Mutating a minibinder against an Acetobacteraceae polyketide cyclase family protein

Our target was the polyketide cyclase/dehydrase/lipid transport protein from Acetobacteraceae.

Target sequence: MPNFPDPRRHIDTQIEIATSPERVWSVLTDTEAYPSWNPFIRKLTGRLEPRQRLTVRLGGGKTDGGMVFHPEVVTVMPGRRLQWIGRLWGVPGLLTGTHDFEITQTGHGTLFRQSEAFAGVLLWFYDVETVRAEFIKMNRALKSRAEAA

Starting binder: SLSLFELFNLDDMDPNDPEFKRKFREMFREIEKEFYKRIREISGKDPEERKQMEKAYKRLKKLFKEVLNRQ

Folding the sequences together gives this model.
């Protein structure tokens, strides 16, 4: 077997939401409300503007448990895309995640995609596939909130 | 193998936590256990995969020191 670089993994999820892209965007970007509805991203603080650093707390079974990290916002396209990149504890090469939310208008509403590209040495020892289930939980909760009158 | 969420769900990991170094060392011990488990699982069957795992672990130890030394 040839030598390989550090592992890379990609997780990609999507859900159809029966409302406008603008409504989905407003729910996604109302980050102060996350603790009340978002089962995956339990808290998010900071400005959603390119090059701004956020503080993100991911879910974990305890109310305030789980991973905390400080990603940098890369892309903000109102009504369409929000993207950030983070390094676990600021350490290059340990674990880097590029998180991407995409909102696309459909004939019946909105397609919401949530994906992440992972890279780093930690992937030799740990599996990120369980993140897919967390993305799916968030997608469903966002759908329910966005569709609520 | 352990999921990242299972590892980090044991305790909140924050570099500014007064107990961060202790919690981080505990996490590293779990990673070390996983490394030796995986080395035993592949030993003798895939020498190149074992070599790659040992290189990765050596690099991980280096990054472990970097985490403890950042301010």

The structures and binding outcomes that follow were all predicted by computer, and none was measured.

1. The first mutant changed the binder's leucine 4 to tryptophan, asparagine 9 to serine, glutamine 52 to arginine and leucine 60 to valine. In helix 1, Leu4 had touched target Leu95, Tyr126 and Val128, and Asn9 had grazed target Lys62 and Gly66. In helix 3, Gln52 had met target Phe4, and Leu60 target Val121, Leu122 and Phe125. The mutant complex was predicted to be tighter than the starting one. Trp4 also reached target Phe118 and Val131, and Ser9 met target Met67. Added nonpolar contact may have helped, though no mutation was isolated. This became the current lead.

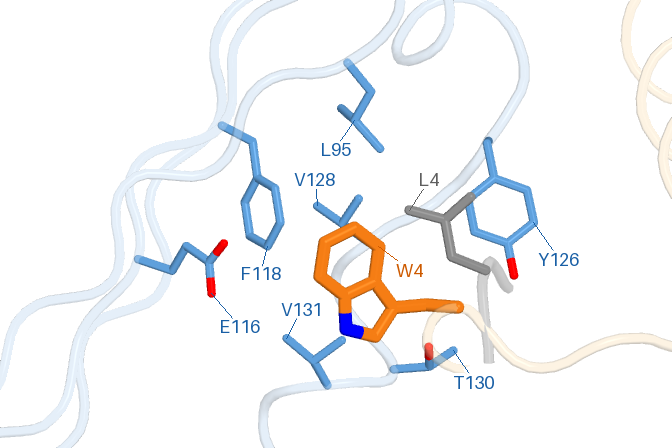
Leucine 4 to tryptophan, with the old side chain gray, the new one orange, and target residues including Phe118, Tyr126 and Val131 blue. Dashes in these pictures mark polar contacts in a single prediction; some don't hold up in repeat predictions, and the text doesn't count them.

2. Next came methionine 27 to isoleucine, in helix 2, where the methionine had rested against target Trp89. The prediction was that binding would probably improve if this mutation were made. Ile27 kept the same partner, and binder Asp11 gained a hydrogen bond to that tryptophan's backbone. A stiffer, branched side chain may have seated this target loop better. The mutation was carried forward.

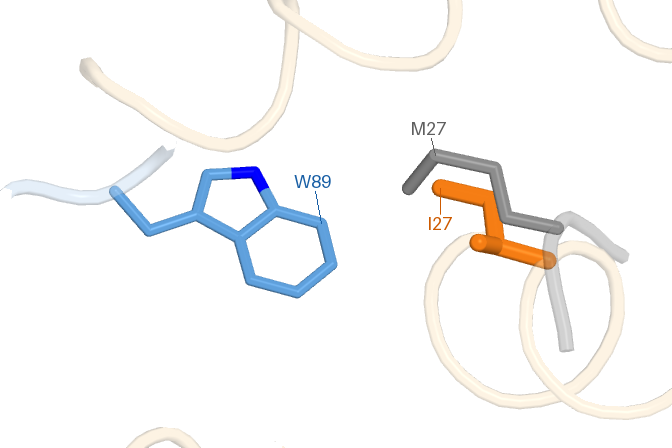
Methionine 27 to isoleucine, beside target Trp89.

3. Tryptophan 4 to threonine removed a ring that had touched target Leu58, Phe118, Tyr126 and Val131. The variant was predicted to bind about as well as the current lead. Thr4 hydrogen-bonded to target Tyr126 and still touched Val131, so a polar contact perhaps made up for the lost bulk. The lead kept its tryptophan.

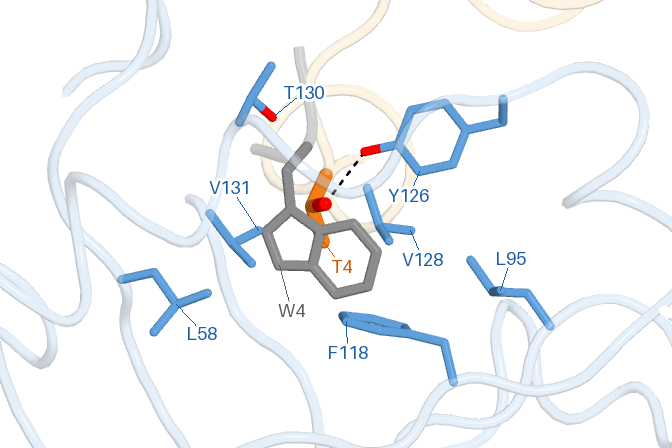
Tryptophan 4 to threonine, among target Leu58, Phe118, Tyr126 and Val131.

4. In the loop after helix 1 came aspartate 11 to isoleucine. The aspartate had leaned on target Trp89 and hydrogen-bonded to its backbone. The modelled complex was likely looser than with the current lead. Ile11 touched target Val68 instead, and the binder's N-terminus lost hydrogen bonds to target Tyr126. A hydrocarbon side chain cannot accept a hydrogen bond, which probably mattered beside Trp89. The mutation was dropped.

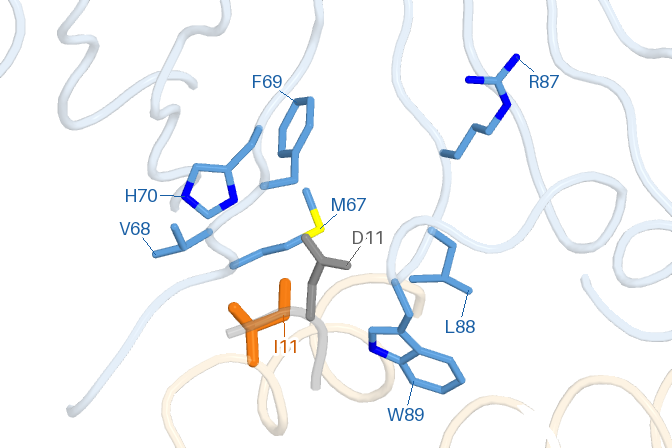
Aspartate 11 to isoleucine, near target Val68, Phe69 and Trp89.

5. This mutant combined leucine 2 to asparagine, serine 9 to threonine, glutamate 34 to aspartate and valine 67 to isoleucine. On the target, Leu2 had contacted Tyr126, Ser9 had brushed Gly66 and Met67, Glu34 had met Phe125, and Val67 had met Trp89. If these mutations were made, binding was expected to suffer. Ile67 added target Val91, but the other mutated residues held no lasting contact. Loosening around target Tyr126 was one possible cause, and the current lead stood.

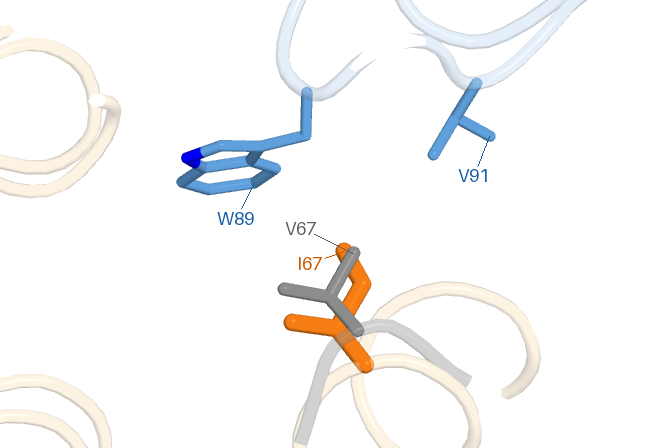
Valine 67 to isoleucine, with target Trp89 and Val91.

6. Then came phenylalanine 24 to leucine, isoleucine 31 to leucine, glutamate 34 to tryptophan and glutamate 49 to methionine. Their target partners had been Trp89 for Phe24, Leu122 and Phe125 for Ile31, Phe125 for Glu34, and Trp124 for Glu49. By computation, this variant and the current lead probably bound about equally. Trp34 spanned target Phe125 and Tyr126 and Leu24 kept its partner, while Leu31 disengaged and Met49 nearly did. Gains and losses may have cancelled, and nothing was kept.

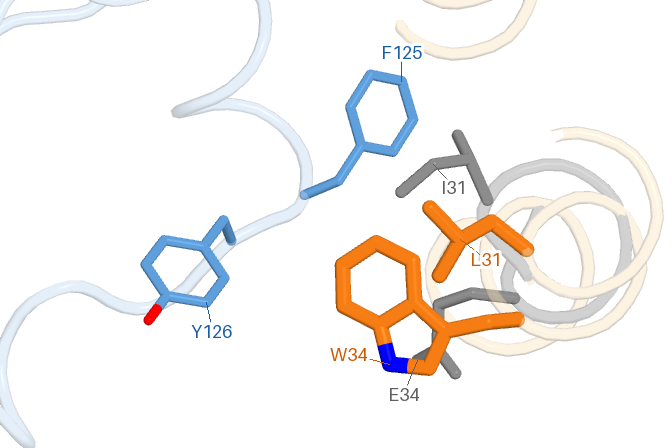
Glutamate 34 to tryptophan and isoleucine 31 to leucine, by target Phe125 and Tyr126, with the old binder overlaid on the new pose.

7. Aspartate 11 to glutamate altered the loop residue that had hydrogen-bonded to the backbone of target Trp89. The resulting complex was predicted to be tighter than with the current lead. Glu11 preserved that bond and also lay against target Val68 and Phe69. The extra methylene apparently gave it reach while retaining the acceptor that isoleucine had lacked. This mutant became the current lead.

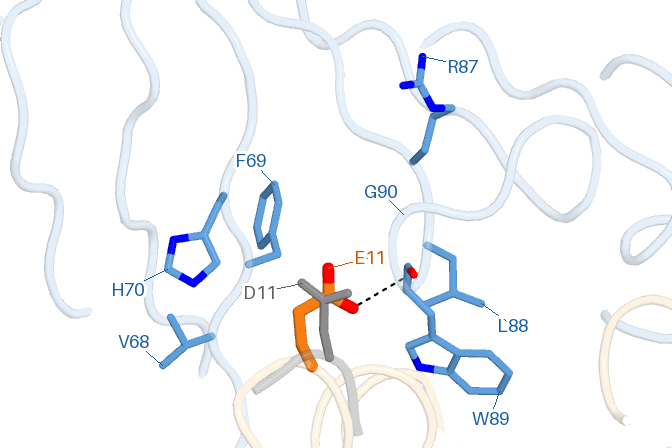
Aspartate 11 to glutamate, alongside target Val68, Phe69 and Trp89.

8. Serine 3 to threonine arrived with tryptophan 4 to tyrosine, glutamate 49 to lysine and methionine 53 to leucine. Ser3 had skimmed target Tyr126, to which the Trp4 backbone was hydrogen-bonded. Glu49 had touched target Trp124, and Met53 both Trp124 and Phe125. Were these mutations made, predicted binding would be severely compromised. Tyr4 lost the hydrogen bond, Thr3 and Lys49 had no stable partner, and binder Leu53, Ala56 and Tyr57 lost target Phe125. A weaker hold by helix 3 may have contributed. The set was discarded.

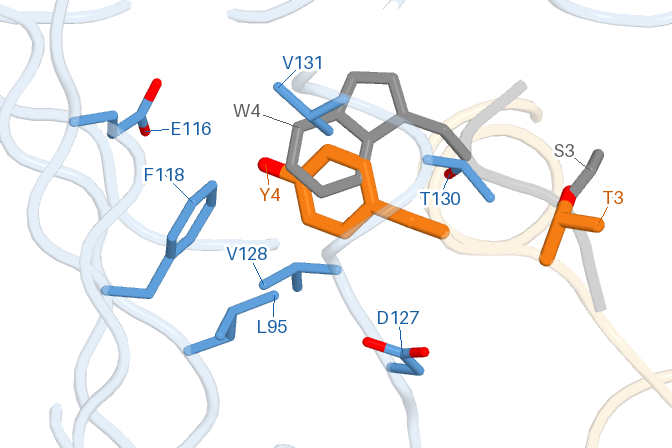
Tryptophan 4 to tyrosine and serine 3 to threonine, near target Leu95, Phe118, Val128 and Val131.

9. Phenylalanine 5 to glutamine replaced a helix 1 ring that had lain across target Leu58, Gly59, Gly60 and Met67. The variant was predicted to bind worse than the current lead. Gln5 retained only Gly60 and Met67 of that patch. In this pose, a polar amide probably covered the nonpolar surface less well than a ring, and the phenylalanine stayed.

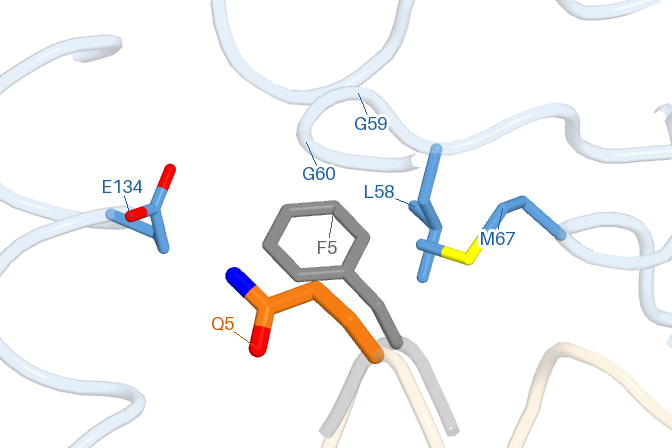
Phenylalanine 5 to glutamine, with target Leu58, Gly59, Gly60 and Met67.

10. In helix 2, glutamate 34 to methionine changed a residue that had rested on target Phe125. The computed complex was likely looser than with the current lead. Met34 touched both Phe125 and Tyr126 on the target, while binder Trp4 lost target Phe118 and its hydrogen bond to Tyr126. With other contacts gained as well, the structure offered no clear explanation. The mutation was set aside.

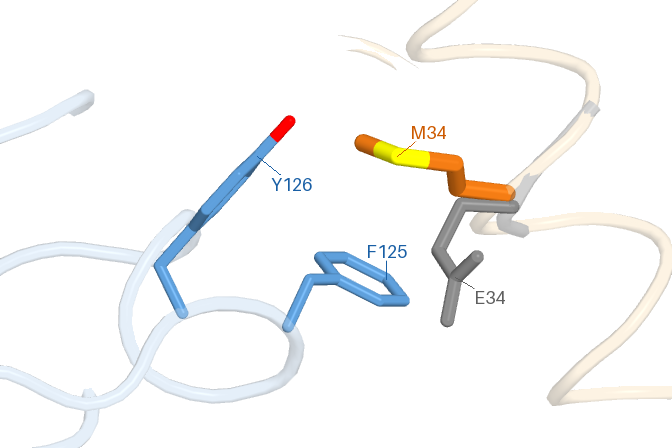
Glutamate 34 to methionine, by target Phe125 and Tyr126, with the old binder superimposed on the new pose.

11. This mutant carried aspartate 12 to glycine, glutamate 34 to aspartate, methionine 53 to leucine and lysine 55 to alanine. Asp12, in the loop, had contacted target Val68 and His70, Glu34 and Met53 had shared target Phe125, and Lys55 had lacked a regular partner. If these mutations were made, binding was expected to improve. Gly12 formed a main-chain hydrogen bond with target Val68, Ala55 met target Phe4, and Asp34 and Leu53 kept the old contacts. Binder Leu2 also paired with the backbone of target Phe125 and Asp127. Glycine's flexibility may have let the loop fit closer, but the credit belonged to the set, which entered the current lead.

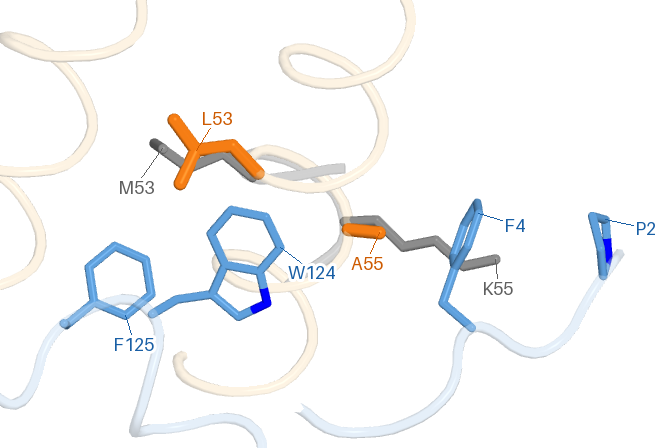
Methionine 53 to leucine and lysine 55 to alanine, near target Phe4, Trp124 and Phe125.

12. Next were phenylalanine 24 to glutamine, aspartate 34 to glutamate, arginine 59 to glycine and phenylalanine 64 to isoleucine. Both phenylalanines had touched target Trp89, Asp34 had touched target Phe125, and Arg59 had formed a salt bridge with target Asp6. The variant was predicted to bind far worse than the current lead. Gly59 and Ile64 fell out of contact, and the binder shifted on the target. Losing a charge pair and aromatic packing, with glycine placed inside a helix, plausibly added up. None of this was retained.

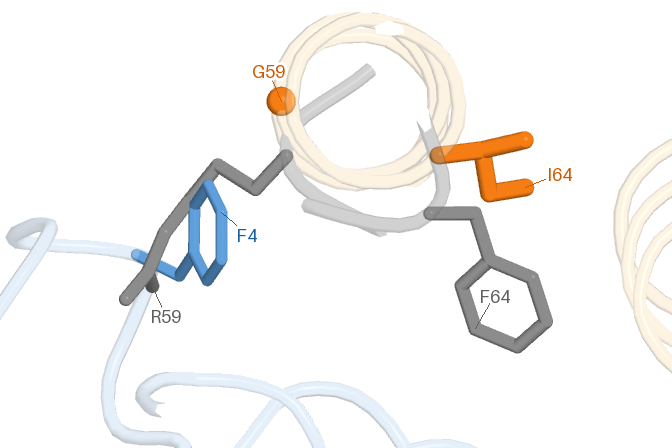
Arginine 59 to glycine and phenylalanine 64 to isoleucine, with target Phe4 and the old binder overlaid on the new pose.

13. Phenylalanine 8 to serine came with phenylalanine 35 to leucine, arginine 59 to histidine and leucine 63 to isoleucine. Phe8 had nestled among target Leu58, Met67, Phe69 and Leu88, and Phe35 had grazed target Phe125. Arg59 had paired with target Asp6, and Leu63 had met target Val91 and Leu94. The predicted complex was much looser than with the current lead. On the target, Ser8 kept only Met67, Ile63 kept only Leu94, and His59 offered Asp6 a hydrogen bond in place of the salt bridge. Uncovering the hydrophobic patch beneath Phe8 was a likely contributor. The lead was unchanged.

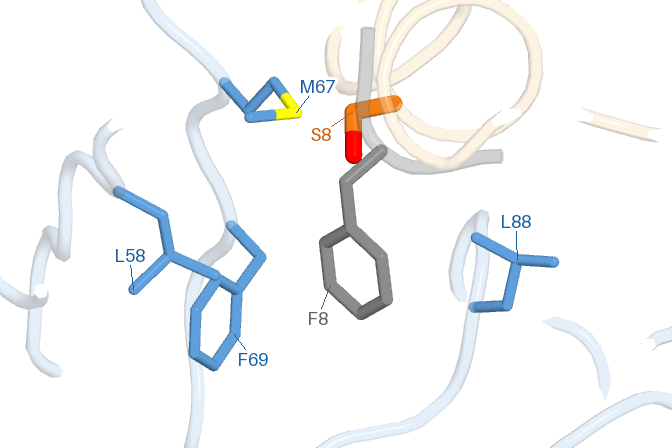
Phenylalanine 8 to serine, among target Leu58, Met67, Phe69 and Leu88.

14. Here the mutations were serine 1 to glycine, lysine 23 to proline, glutamate 48 to aspartate and valine 60 to phenylalanine. Only Val60 had been firmly engaged, against target Val121, Leu122 and Phe125. If they were made, modelled binding would probably fall sharply. Phe60 traded target Phe125 for Leu94, and binder Leu2 lost its backbone pairing. The ring may have been too bulky, or proline may have disturbed helix 2 without touching the target. The mutant was dropped.

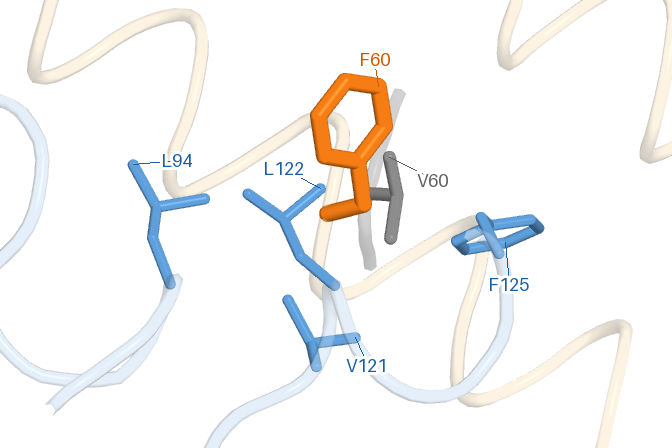
Valine 60 to phenylalanine, with target Leu94, Val121, Leu122 and Phe125.

15. Serine 9 to glutamate was joined by isoleucine 31 to methionine, tyrosine 57 to valine and leucine 63 to phenylalanine. Ser9 had brushed target Gly66 and Met67, Ile31 and Tyr57 had touched target Phe125, and Leu63 target Val91 and Leu94. The variant was computed to bind much worse than the current lead. Met31 moved to target Trp89 and Leu122, Phe63 added target Gly93 and Val121, and binder Leu2 and Ser3 lost contacts. Repacking may have strained the overall fit, although no single cause emerged. The lead stood.

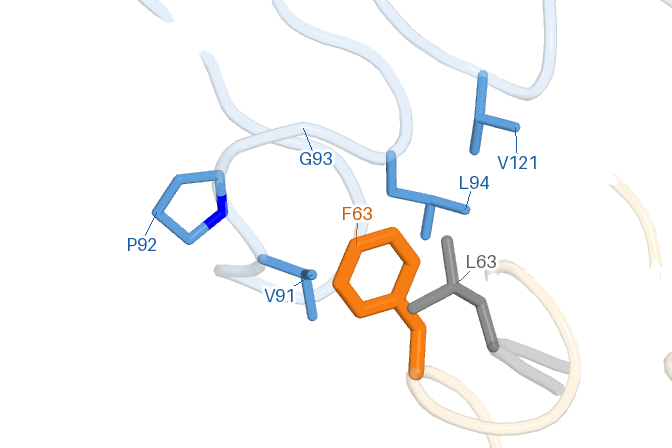
Leucine 63 to phenylalanine, beside target Val91, Gly93, Leu94 and Val121.

16. Near the N-terminus came leucine 2 to glutamine. The leucine had lain against target Tyr126 while its backbone paired with target Phe125 and Asp127. The complex was predicted to be looser than with the current lead. Gln2 still touched Tyr126, but the backbone bonds vanished, and binder Trp4 lost target Phe40 and Met67. A nonpolar side chain perhaps positioned this whole segment better. Leucine was retained.

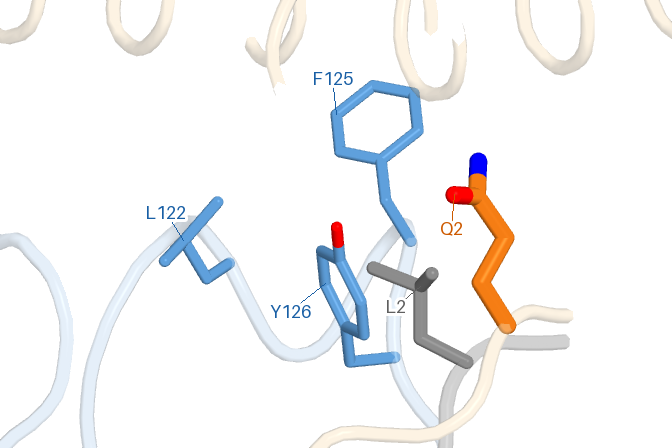
Leucine 2 to glutamine, near target Leu122, Phe125 and Tyr126.

17. This mutant grouped serine 3 to asparagine, tryptophan 4 to tyrosine, phenylalanine 5 to lysine and phenylalanine 8 to tyrosine. Ser3 had touched target Thr130, and Trp4 a broad target surface including Phe40, Val131 and Glu134. Phe5 had by then touched only target Met67, part of the patch under Phe8. If these mutations were made, predicted binding would be about unchanged. Tyr8 covered the same patch, and Tyr4 hydrogen-bonded to target Glu134, perhaps offsetting the contacts that binder Leu2 lost. The reduced role of position 5 may explain why lysine was tolerated here. The current lead remained.

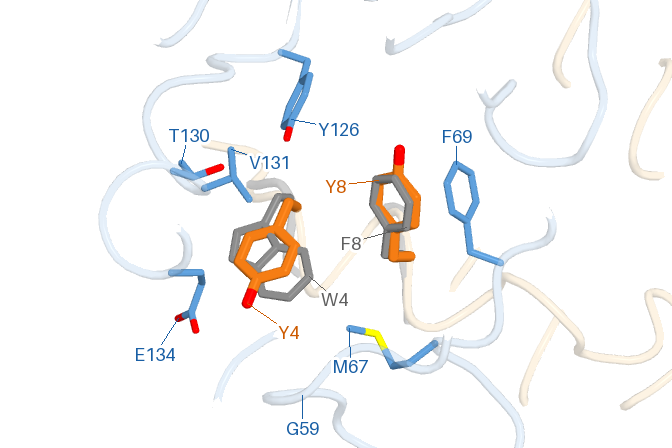
Tryptophan 4 to tyrosine and phenylalanine 8 to tyrosine, with target Met67, Phe69, Thr130 and Glu134.

18. Then came phenylalanine 5 to leucine, aspartate 34 to methionine, leucine 53 to valine and alanine 56 to tyrosine. Their target partners had been Met67 for Phe5, Phe125 for Asp34, Trp124 and Phe125 for Leu53, and Trp124 for Ala56. The variant was expected to bind far worse than the current lead. Tyr56 reached target Phe4, Pro5 and Pro7, but Val53 lost target Phe125 and the binder's N-terminus shed contacts. A large ring may have crowded helix 3, and methionine at 34 had already fared poorly alone. The set was rejected.

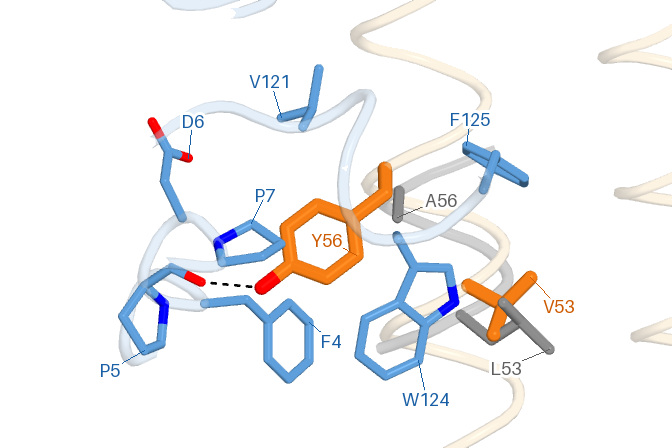
Alanine 56 to tyrosine and leucine 53 to valine, near target Phe4, Pro5, Pro7, Trp124 and Phe125.

19. Serine 3 to asparagine, on its own, changed a residue that had rested on target Thr130. The modelled complex was likely no tighter or looser than with the current lead. Asn3 kept that contact, suggesting that either small polar residue suited the spot. The serine stayed.

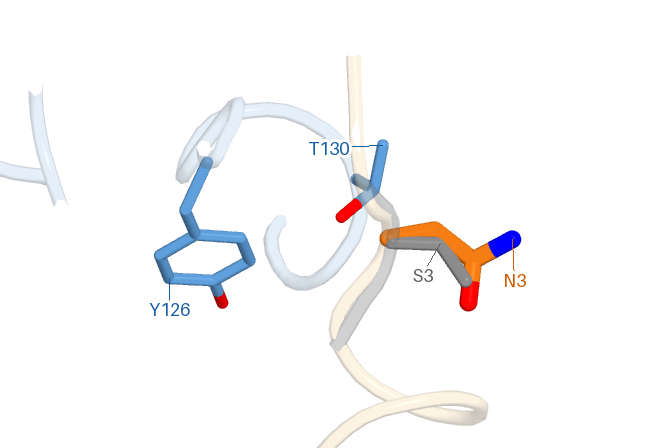
Serine 3 to asparagine, with target Tyr126 and Thr130.

The best design overall was mutant 11, which accumulated the mutations of mutants 1, 2, 7 and 11. It was predicted to bind far better than the starting binder, with a confidently modelled interface.

Final binder: SLSWFELFSLEGMDPNDPEFKRKFREIFREIEKDFYKRIREISGKDPEERKRLEAAYKRVKKLFKEVLNRQ

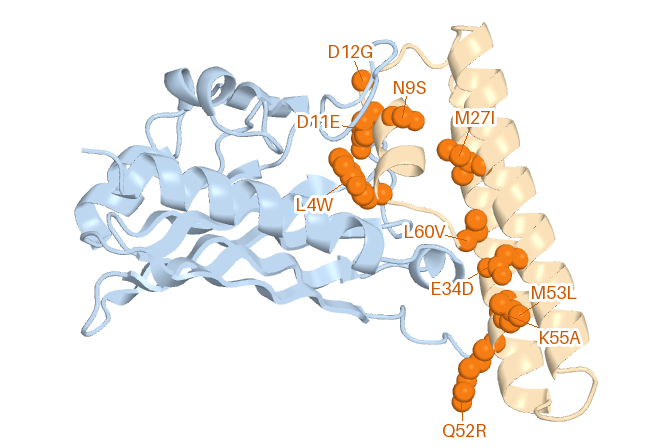
The whole final complex, with the target pale blue, the binder pale orange, and side chains that differ from the start as orange spheres.

So what did this target want? The predictions favored nonpolar cover for its exposed aromatic residues. Binder Leu7, Leu10, Phe24, Ile27 and Phe64 surrounded target Trp89, with isoleucine preferred to methionine at 27. Binder Ile31, Leu53, Ala56, Tyr57 and Val60 covered the target's Trp124 and Phe125 region. A ring at binder position 8 appeared to suit target Leu58, Met67, Phe69 and Leu88, and leucine at 2 suited target Tyr126. Position 4, despite its broad contacts, tolerated threonine, while phenylalanine at 5 beat glutamine when it lay over target Leu58.

Among polar residues, the predictions favored glutamate at binder position 11, which bonded to the backbone of target Trp89 while reaching Phe69. The best design also paired Gly12 with target Val68, Arg38 with the backbone of target Trp124, and Arg59 with target Asp6, though none of these was tested alone.

In the binder, the predictions argued against isoleucine at 11, a polar amide at 2 and methionine at 34. Less certainly, because the mutations came in groups, they disfavored serine at 8, losing Arg59, proline or glycine within the helices, and large rings at 56, 60 or 63, even where those rings made new contacts.